Mutational analysis of an antibody Fv designed against SUFU

The starting design was an antibody Fv modelled against a target annotated as Suppressor of fused protein (SUFU), where it sat on a surface formed mostly by loops. All structures and binding effects described here were predicted computationally, and none was measured.

Target sequence: MSTPESATVAFPHNWTADLLKTLPMIAPARQFTYPRQIAGEEDTLARGALLLMVRPPAGGSFLATCALGFTDPSVPSGLFPCPNPDELCAVAGGYAYIIDTLQPERSTHIPLKPVVEVLPVPSHHLLVFTGFHTIYAWGANGQAWHTQRLSWEGIRITGIEGDALHGTGWNMLTDQDVPFTVDLRNGQHQGGGFS

Starting design: VH: QVQLVQSGAEVKKPGASVKVSCKASGYTSDSYYIHWVRQAPGQGLEWMGYIDVTNDNTKYNEKFRGKATMTSDTSASTAYMELSSLRSDDTAVYYCARSKVITGPYLYWGQGTTVTVSS VL: DIVMTQSPSTLSASVGDRVTITCKASQDIDDYLAWYQQKPGKAPKLLISDANTLLSGVPSRFSGSGSGTEFTLTISSLQPDDFATYFCQQFINSPFTFGQGTKLEIK

Residues were numbered sequentially along each chain, not by an antibody scheme. In CDR-H3, heavy-chain Arg98 and Lys100 formed salt bridges with target Asp175 and Asp177, respectively, and the loop also lay against target Phe70, Phe132, Glu153, Trp170 and Met172. Light-chain Tyr32 and Ile92 rested on target Phe70, and light-chain Asp30 paired with target Lys113. Each mutant was compared with the baseline, the best design up to that point, which was initially this Fv.

Light-chain N93Q lengthened a CDR-L3 asparagine that hydrogen-bonded to target Thr71. The mutation was predicted to be tolerated, with no gain, and the baseline was retained. Gln93 gave up the hydrogen bond and leaned against target Arg47 instead, so one modest contact may have replaced another.

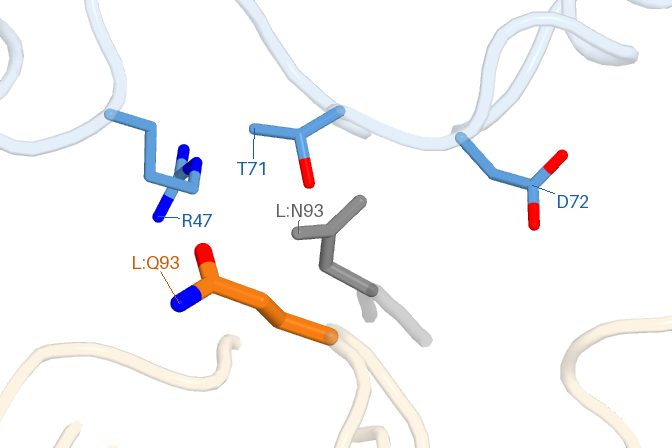
Light-chain N93Q beside target Arg47, Thr71 and Asp72, with the old side chain in gray, the new one in orange and target residues in blue. The close-ups each come from a single predicted structure, whose polar contacts are dashed; the discussion ignores those that don't recur across predictions.

Heavy-chain S31D+K100A+Y108Q altered CDR-H1 and CDR-H3 together. Ser31 had no stable contact, Lys100 lay against target Glu153 and Trp170 while pairing with Asp177, and heavy-chain Tyr108 hydrogen-bonded to the backbone of target Met172. This mutant was a poorer predicted binder and was dropped. Asp31 gained a salt bridge to target Arg156, but Ala100 kept only the packing contacts of the lysine, and Gln108 merely grazed target Trp170 and Met172. The lost CDR-H3 interactions probably outweighed the new ion pair, although the mutations were not separated.

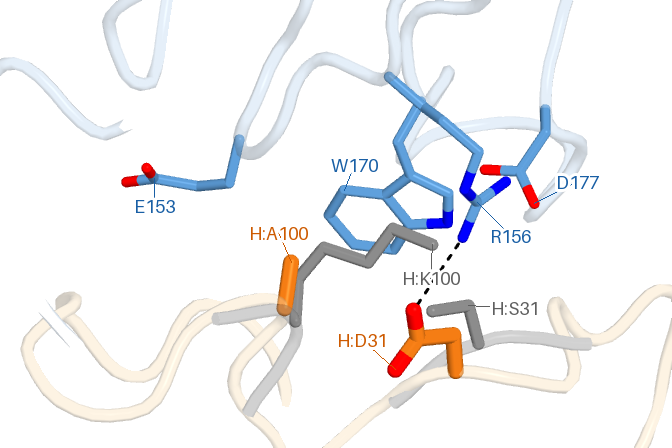
Heavy-chain K100A and S31D with target Glu153, Arg156, Trp170 and Asp177.

Heavy-chain K100L replaced the same lysine, the partner of target Asp177, with a branched, uncharged side chain. The mutation was predicted to be severely damaging and was not kept. The Fv could no longer be placed reliably on the target, so no new contacts could be assigned. A flexible chain with a positive tip plausibly suited this acidic site. Because the alanine-containing mutant also lacked the charge and suffered less, the shape of leucine may have carried a further cost.

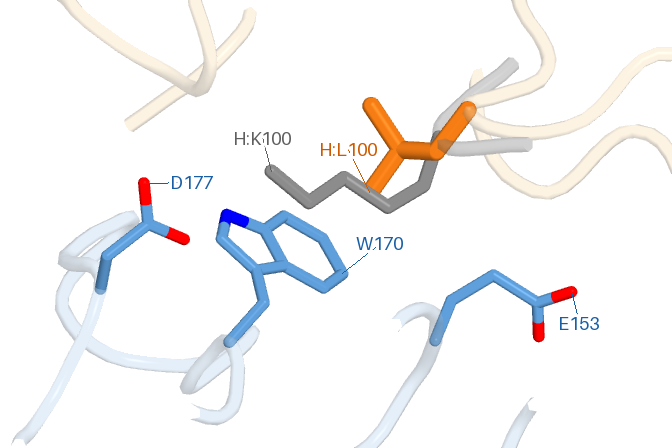
Heavy-chain K100L with target Glu153, Trp170 and Asp177.

Light-chain F91Y added a hydroxyl to a CDR-L3 phenylalanine that made no consistent contact with the target. It was predicted to be harmless but brought no advantage, and the baseline stood. Tyr91 only brushed target Phe70, apparently too lightly to matter.

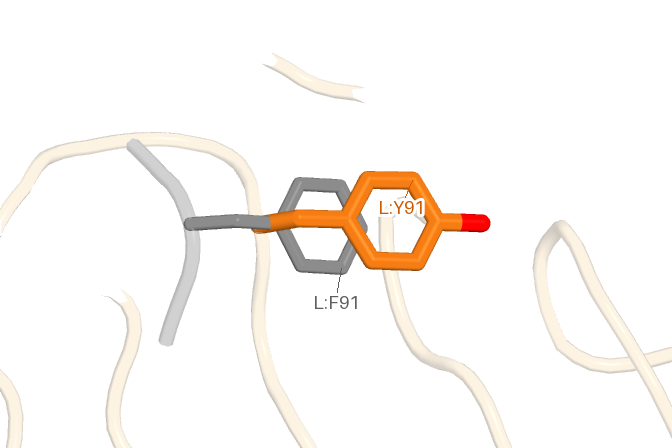
Light-chain F91Y, with no target residue near enough to be drawn.

Light-chain F91V exchanged the same noncontacting ring for a small branched side chain. Predicted binding was essentially unchanged, and Phe91 was retained. Val91 did not engage the target either, and together with the tyrosine result this suggested that the position contributed little to the interface.

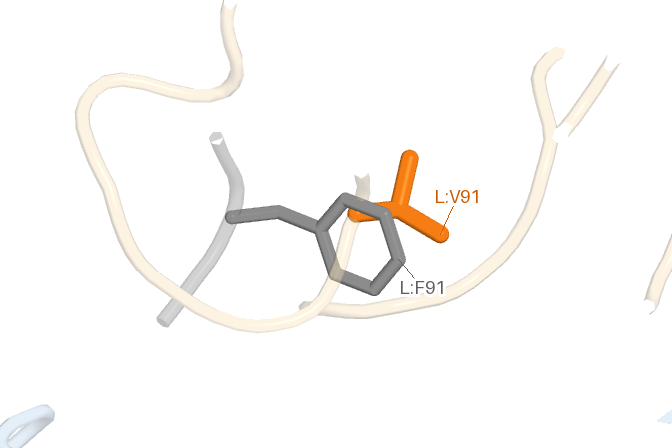
Light-chain F91V, with no target residue within drawing distance.

Heavy-chain Y108I removed the tyrosine that hydrogen-bonded to the backbone of target Met172. The mutation was predicted to be tolerated, leaving the baseline in place. Ile108 made no lasting contact, while the backbone of light-chain Asp28 gained a hydrogen bond to target Arg47. The tyrosine's bond therefore seemed dispensable or easily offset, which pointed to heavy-chain K100A as the likelier liability in the earlier combined mutant.

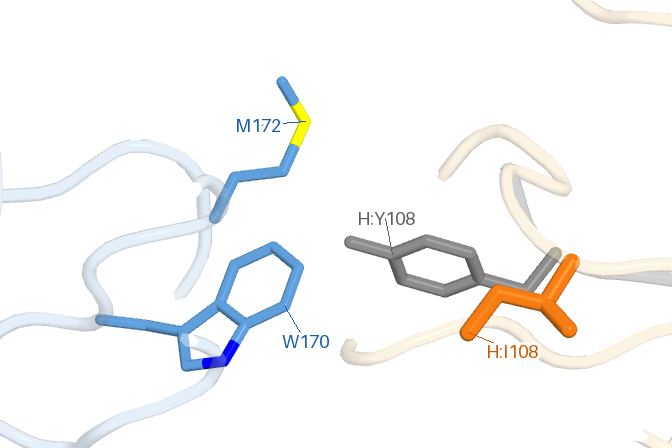
Heavy-chain Y108I with target Trp170 and Met172.

Heavy-chain T28I placed a hydrophobic side chain in CDR-H1, where threonine made only glancing contact with target Asp175 and Gln176. The predicted effect was neutral, and the mutation was not carried forward. Ile28 remained at the fringe of target Asp175. Hydrogen bonds appeared elsewhere, from light-chain Asp28 to target Glu42 and from light-chain Asn93 to target Gly69, without evident benefit.

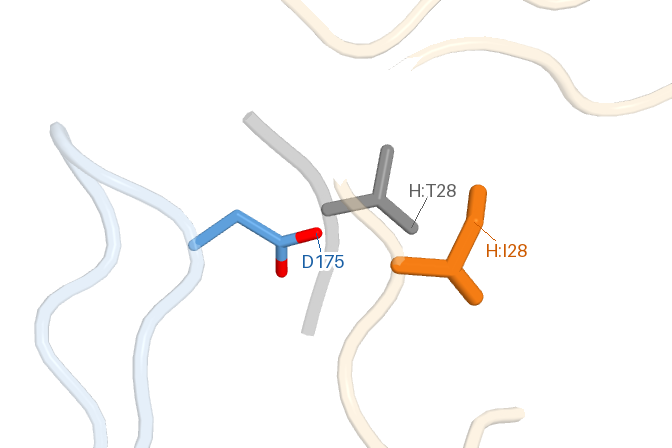
Heavy-chain T28I with target Asp175.

Heavy-chain T28Y put a much larger residue in place of that peripheral threonine. This mutant was neither a better nor a poorer predicted binder, so Thr28 stayed. Tyr28 lay against target Gln176 and hydrogen-bonded through its backbone to target Asp175, and the bond between light-chain Asn93 and target Gly69 appeared again. Contacts at this edge may have been too exposed to solvent to add much.

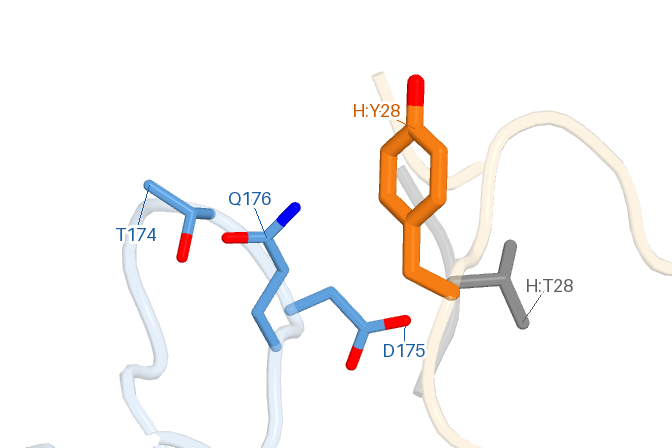
Heavy-chain T28Y with target Thr174, Asp175 and Gln176.

Light-chain I92K introduced a positive charge at a CDR-L3 position where isoleucine rested on target Phe70. The mutation was predicted to be advantageous, and the mutant became the baseline. Lys92 preserved the contact with target Phe70 and added a hydrogen bond to target Tyr95, although it also approached the positively charged target Arg47. Its aliphatic stem probably stood in for the isoleucine, while its amino group reached a polar partner that was worth more than any repulsion.

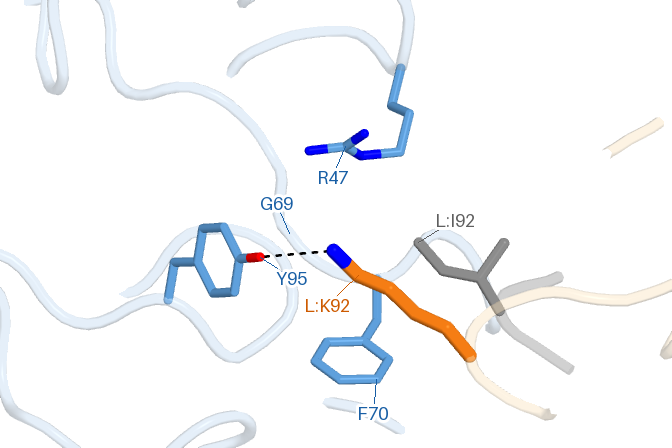
Light-chain I92K with target Arg47, Gly69, Phe70 and Tyr95.

On that background, heavy-chain L107Y replaced a CDR-H3 leucine that touched target Met172. The result was a better predicted binder, and the mutation joined light-chain I92K in the baseline. Tyr107 lay against target Glu153 and Trp170 as well as Met172, and it hydrogen-bonded to Glu153. The gain plausibly came from matching a mixed surface, with a broad ring for the tryptophan and methionine and a hydroxyl for the neighboring acid.

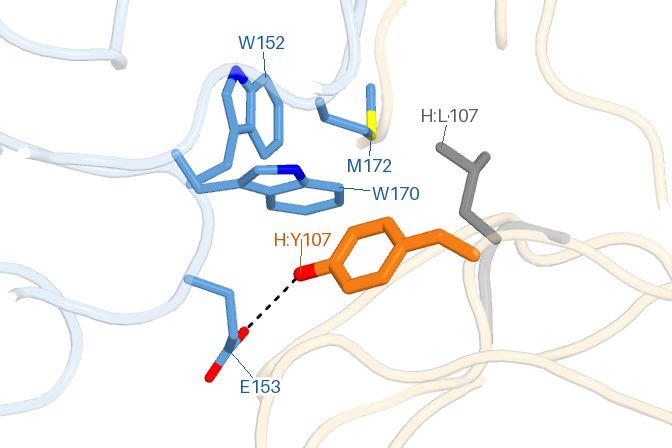
Heavy-chain L107Y with target Trp152, Glu153, Trp170 and Met172.

Heavy-chain T103Y enlarged a CDR-H3 threonine that sat against target Phe70. It was predicted to be harmless but no improvement, and it was not adopted. Tyr103 spread across target Phe70, Asp72, Val75 and Phe132. The contacts did not explain why this wider footprint brought no benefit.

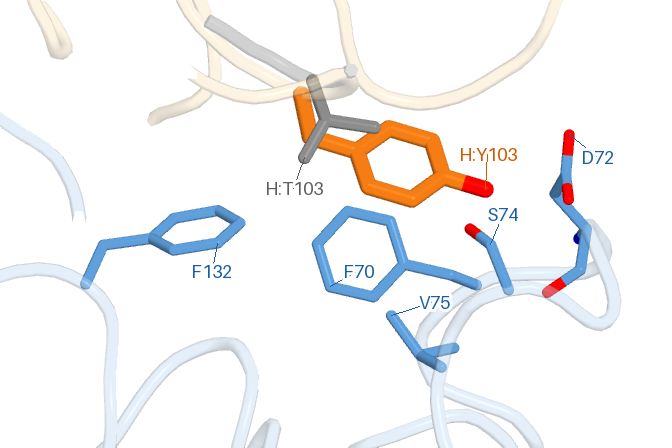
Heavy-chain T103Y with target Phe70, Asp72, Ser74, Val75 and Phe132.

Heavy-chain Y106F removed the hydroxyl from a CDR-H3 tyrosine that had no persistent partner on the target. Predicted binding stayed level, and the baseline was unchanged. Phe106 likewise made no stable contact, suggesting that the hydroxyl had little role at the interface.

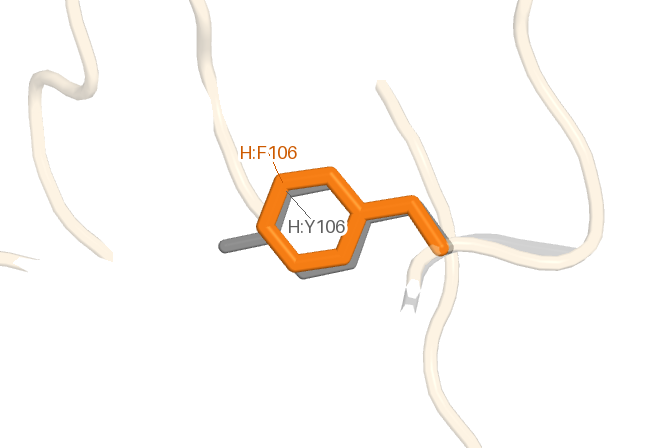
Heavy-chain Y106F, with no target residue close enough to appear.

The next mutant combined heavy-chain Y27L+P105Y with light-chain D50L. Heavy-chain Tyr27 skimmed target Asp175 and Gln176, heavy-chain Pro105 just reached target Glu153, and light-chain Asp50 held its negative charge near that same glutamate. The combination was predicted to be tolerated, without net gain, and was set aside. Leu27 stayed marginal, Tyr105 contacted target Glu153 and Met172 and hydrogen-bonded to the backbone of target Trp152, and Leu50 shed the charge conflict and met target His133. However, heavy-chain Tyr107 lost its hydrogen bond to target Glu153 and its contact with Trp170, picking up target Leu173 instead. The two tyrosines may have competed for one patch, so that gains and losses cancelled.

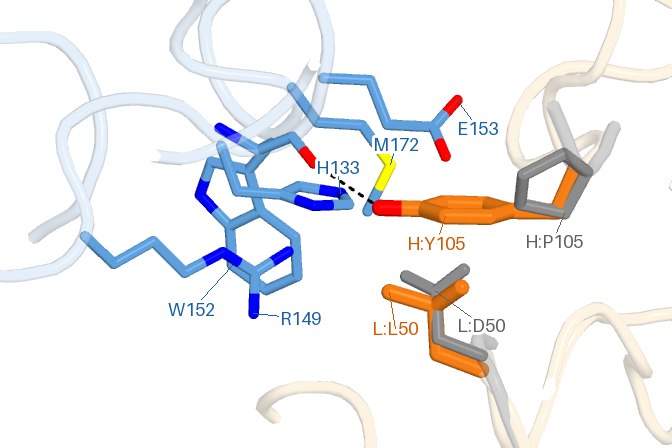
Heavy-chain P105Y and light-chain D50L with target His133, Arg149, Trp152, Glu153 and Met172.

Heavy-chain I102R introduced a long, basic side chain where isoleucine lightly touched target Asp72 and Ser74. The mutation was predicted to be neutral and was not retained. Arg102 formed a salt bridge with target Glu153, hydrogen-bonded to target His133 and lay against target Phe132, while heavy-chain Tyr107 gained a bond to the backbone of target Trp152. At the same time, heavy-chain Lys100 lost its salt bridge to target Asp177, heavy-chain Thr103 left target Phe70, and light-chain Tyr32 left target Phe132. The arginine thus appeared to redistribute interactions, with the new ones compensating for those lost.

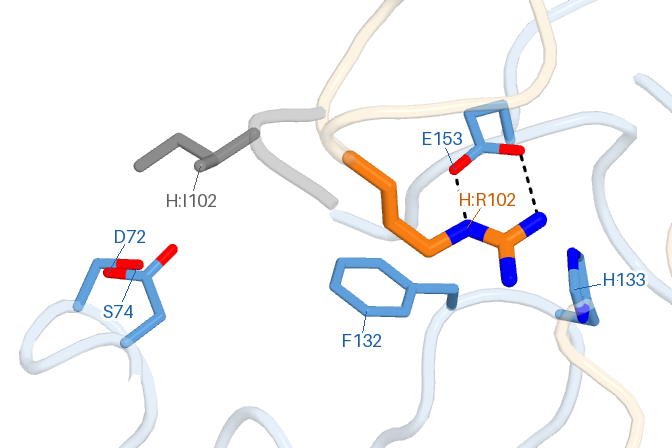
Heavy-chain I102R with target Asp72, Ser74, Phe132, His133 and Glu153.

Heavy-chain T103L was then combined with light-chain Y32S+L55I. In the baseline, heavy-chain Thr103 touched target Phe70 and light-chain Leu55 touched target Met172. Light-chain Tyr32 lay against target Phe70, Lys113, Pro114 and Phe132 and hydrogen-bonded to the Lys113 backbone. This mutant was a much better predicted binder and became the baseline. Leu103 contacted target Phe70, Asp72 and Phe132, Ser32 scarcely reached target Phe70, and Ile55 stayed on target Met172. Leucine may have fitted the two phenylalanines better than threonine or tyrosine had, perhaps helped by the space that light-chain Tyr32 vacated. None of these mutations was tested alone, so the gain could be credited only to the set.

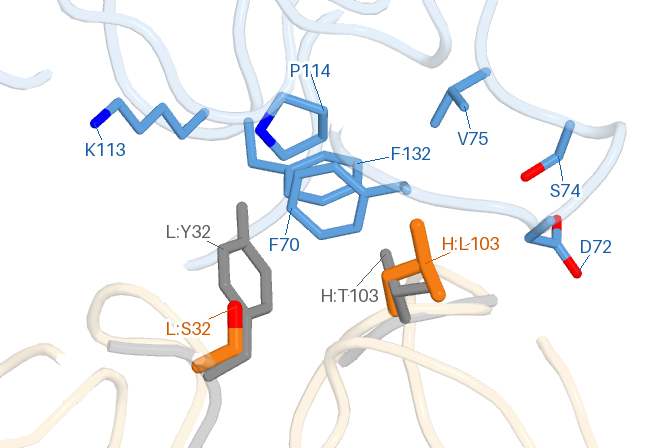
Heavy-chain T103L and light-chain Y32S with target Phe70, Asp72, Lys113, Pro114 and Phe132.

The best design overall carried heavy-chain T103L+L107Y and light-chain Y32S+L55I+I92K. It was a far better predicted binder than the starting Fv, and its interface was modelled with confidence.

Final design: VH: QVQLVQSGAEVKKPGASVKVSCKASGYTSDSYYIHWVRQAPGQGLEWMGYIDVTNDNTKYNEKFRGKATMTSDTSASTAYMELSSLRSDDTAVYYCARSKVILGPYYYWGQGTTVTVSS VL: DIVMTQSPSTLSASVGDRVTITCKASQDIDDSLAWYQQKPGKAPKLLISDANTLISGVPSRFSGSGSGTEFTLTISSLQPDDFATYFCQQFKNSPFTFGQGTKLEIK

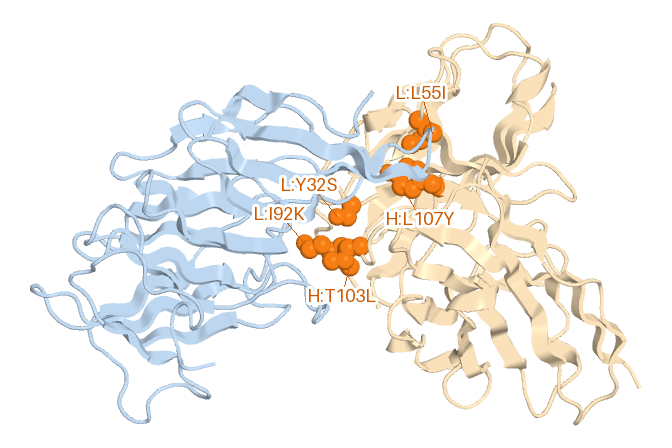
The whole final complex, with the target in pale blue, the Fv in pale orange and the side chains that differ from the starting design as orange spheres.

Taken together, the predictions favored a CDR-H3 that met the acidic part of the site with positive charge and covered the adjacent hydrophobic patches. Heavy-chain Lys100, facing target Asp177, appeared to be the most sensitive position tested, and heavy-chain Arg98 paired with target Asp175 but was never varied. At heavy-chain position 107, an aromatic ring with a hydrogen-bonding tip was preferred over leucine against target Glu153, Trp170 and Met172. Around target Phe70 and Phe132, the favored arrangement was a medium-sized aliphatic residue at heavy-chain 103 with a small residue at light-chain 32, evaluated only alongside light-chain Ile55. Light-chain 92 was best served by a long side chain with a polar end, able to lie on target Phe70 and reach target Tyr95.

The predictions argued against replacing heavy-chain Lys100 with a nonpolar residue. They gave no reward for the substitutions tried at heavy-chain 28, 106 and 108 or light-chain 91 and 93, or for bulky residues at heavy-chain 102 and 105, in mutants whose new contacts came at the expense of existing ones.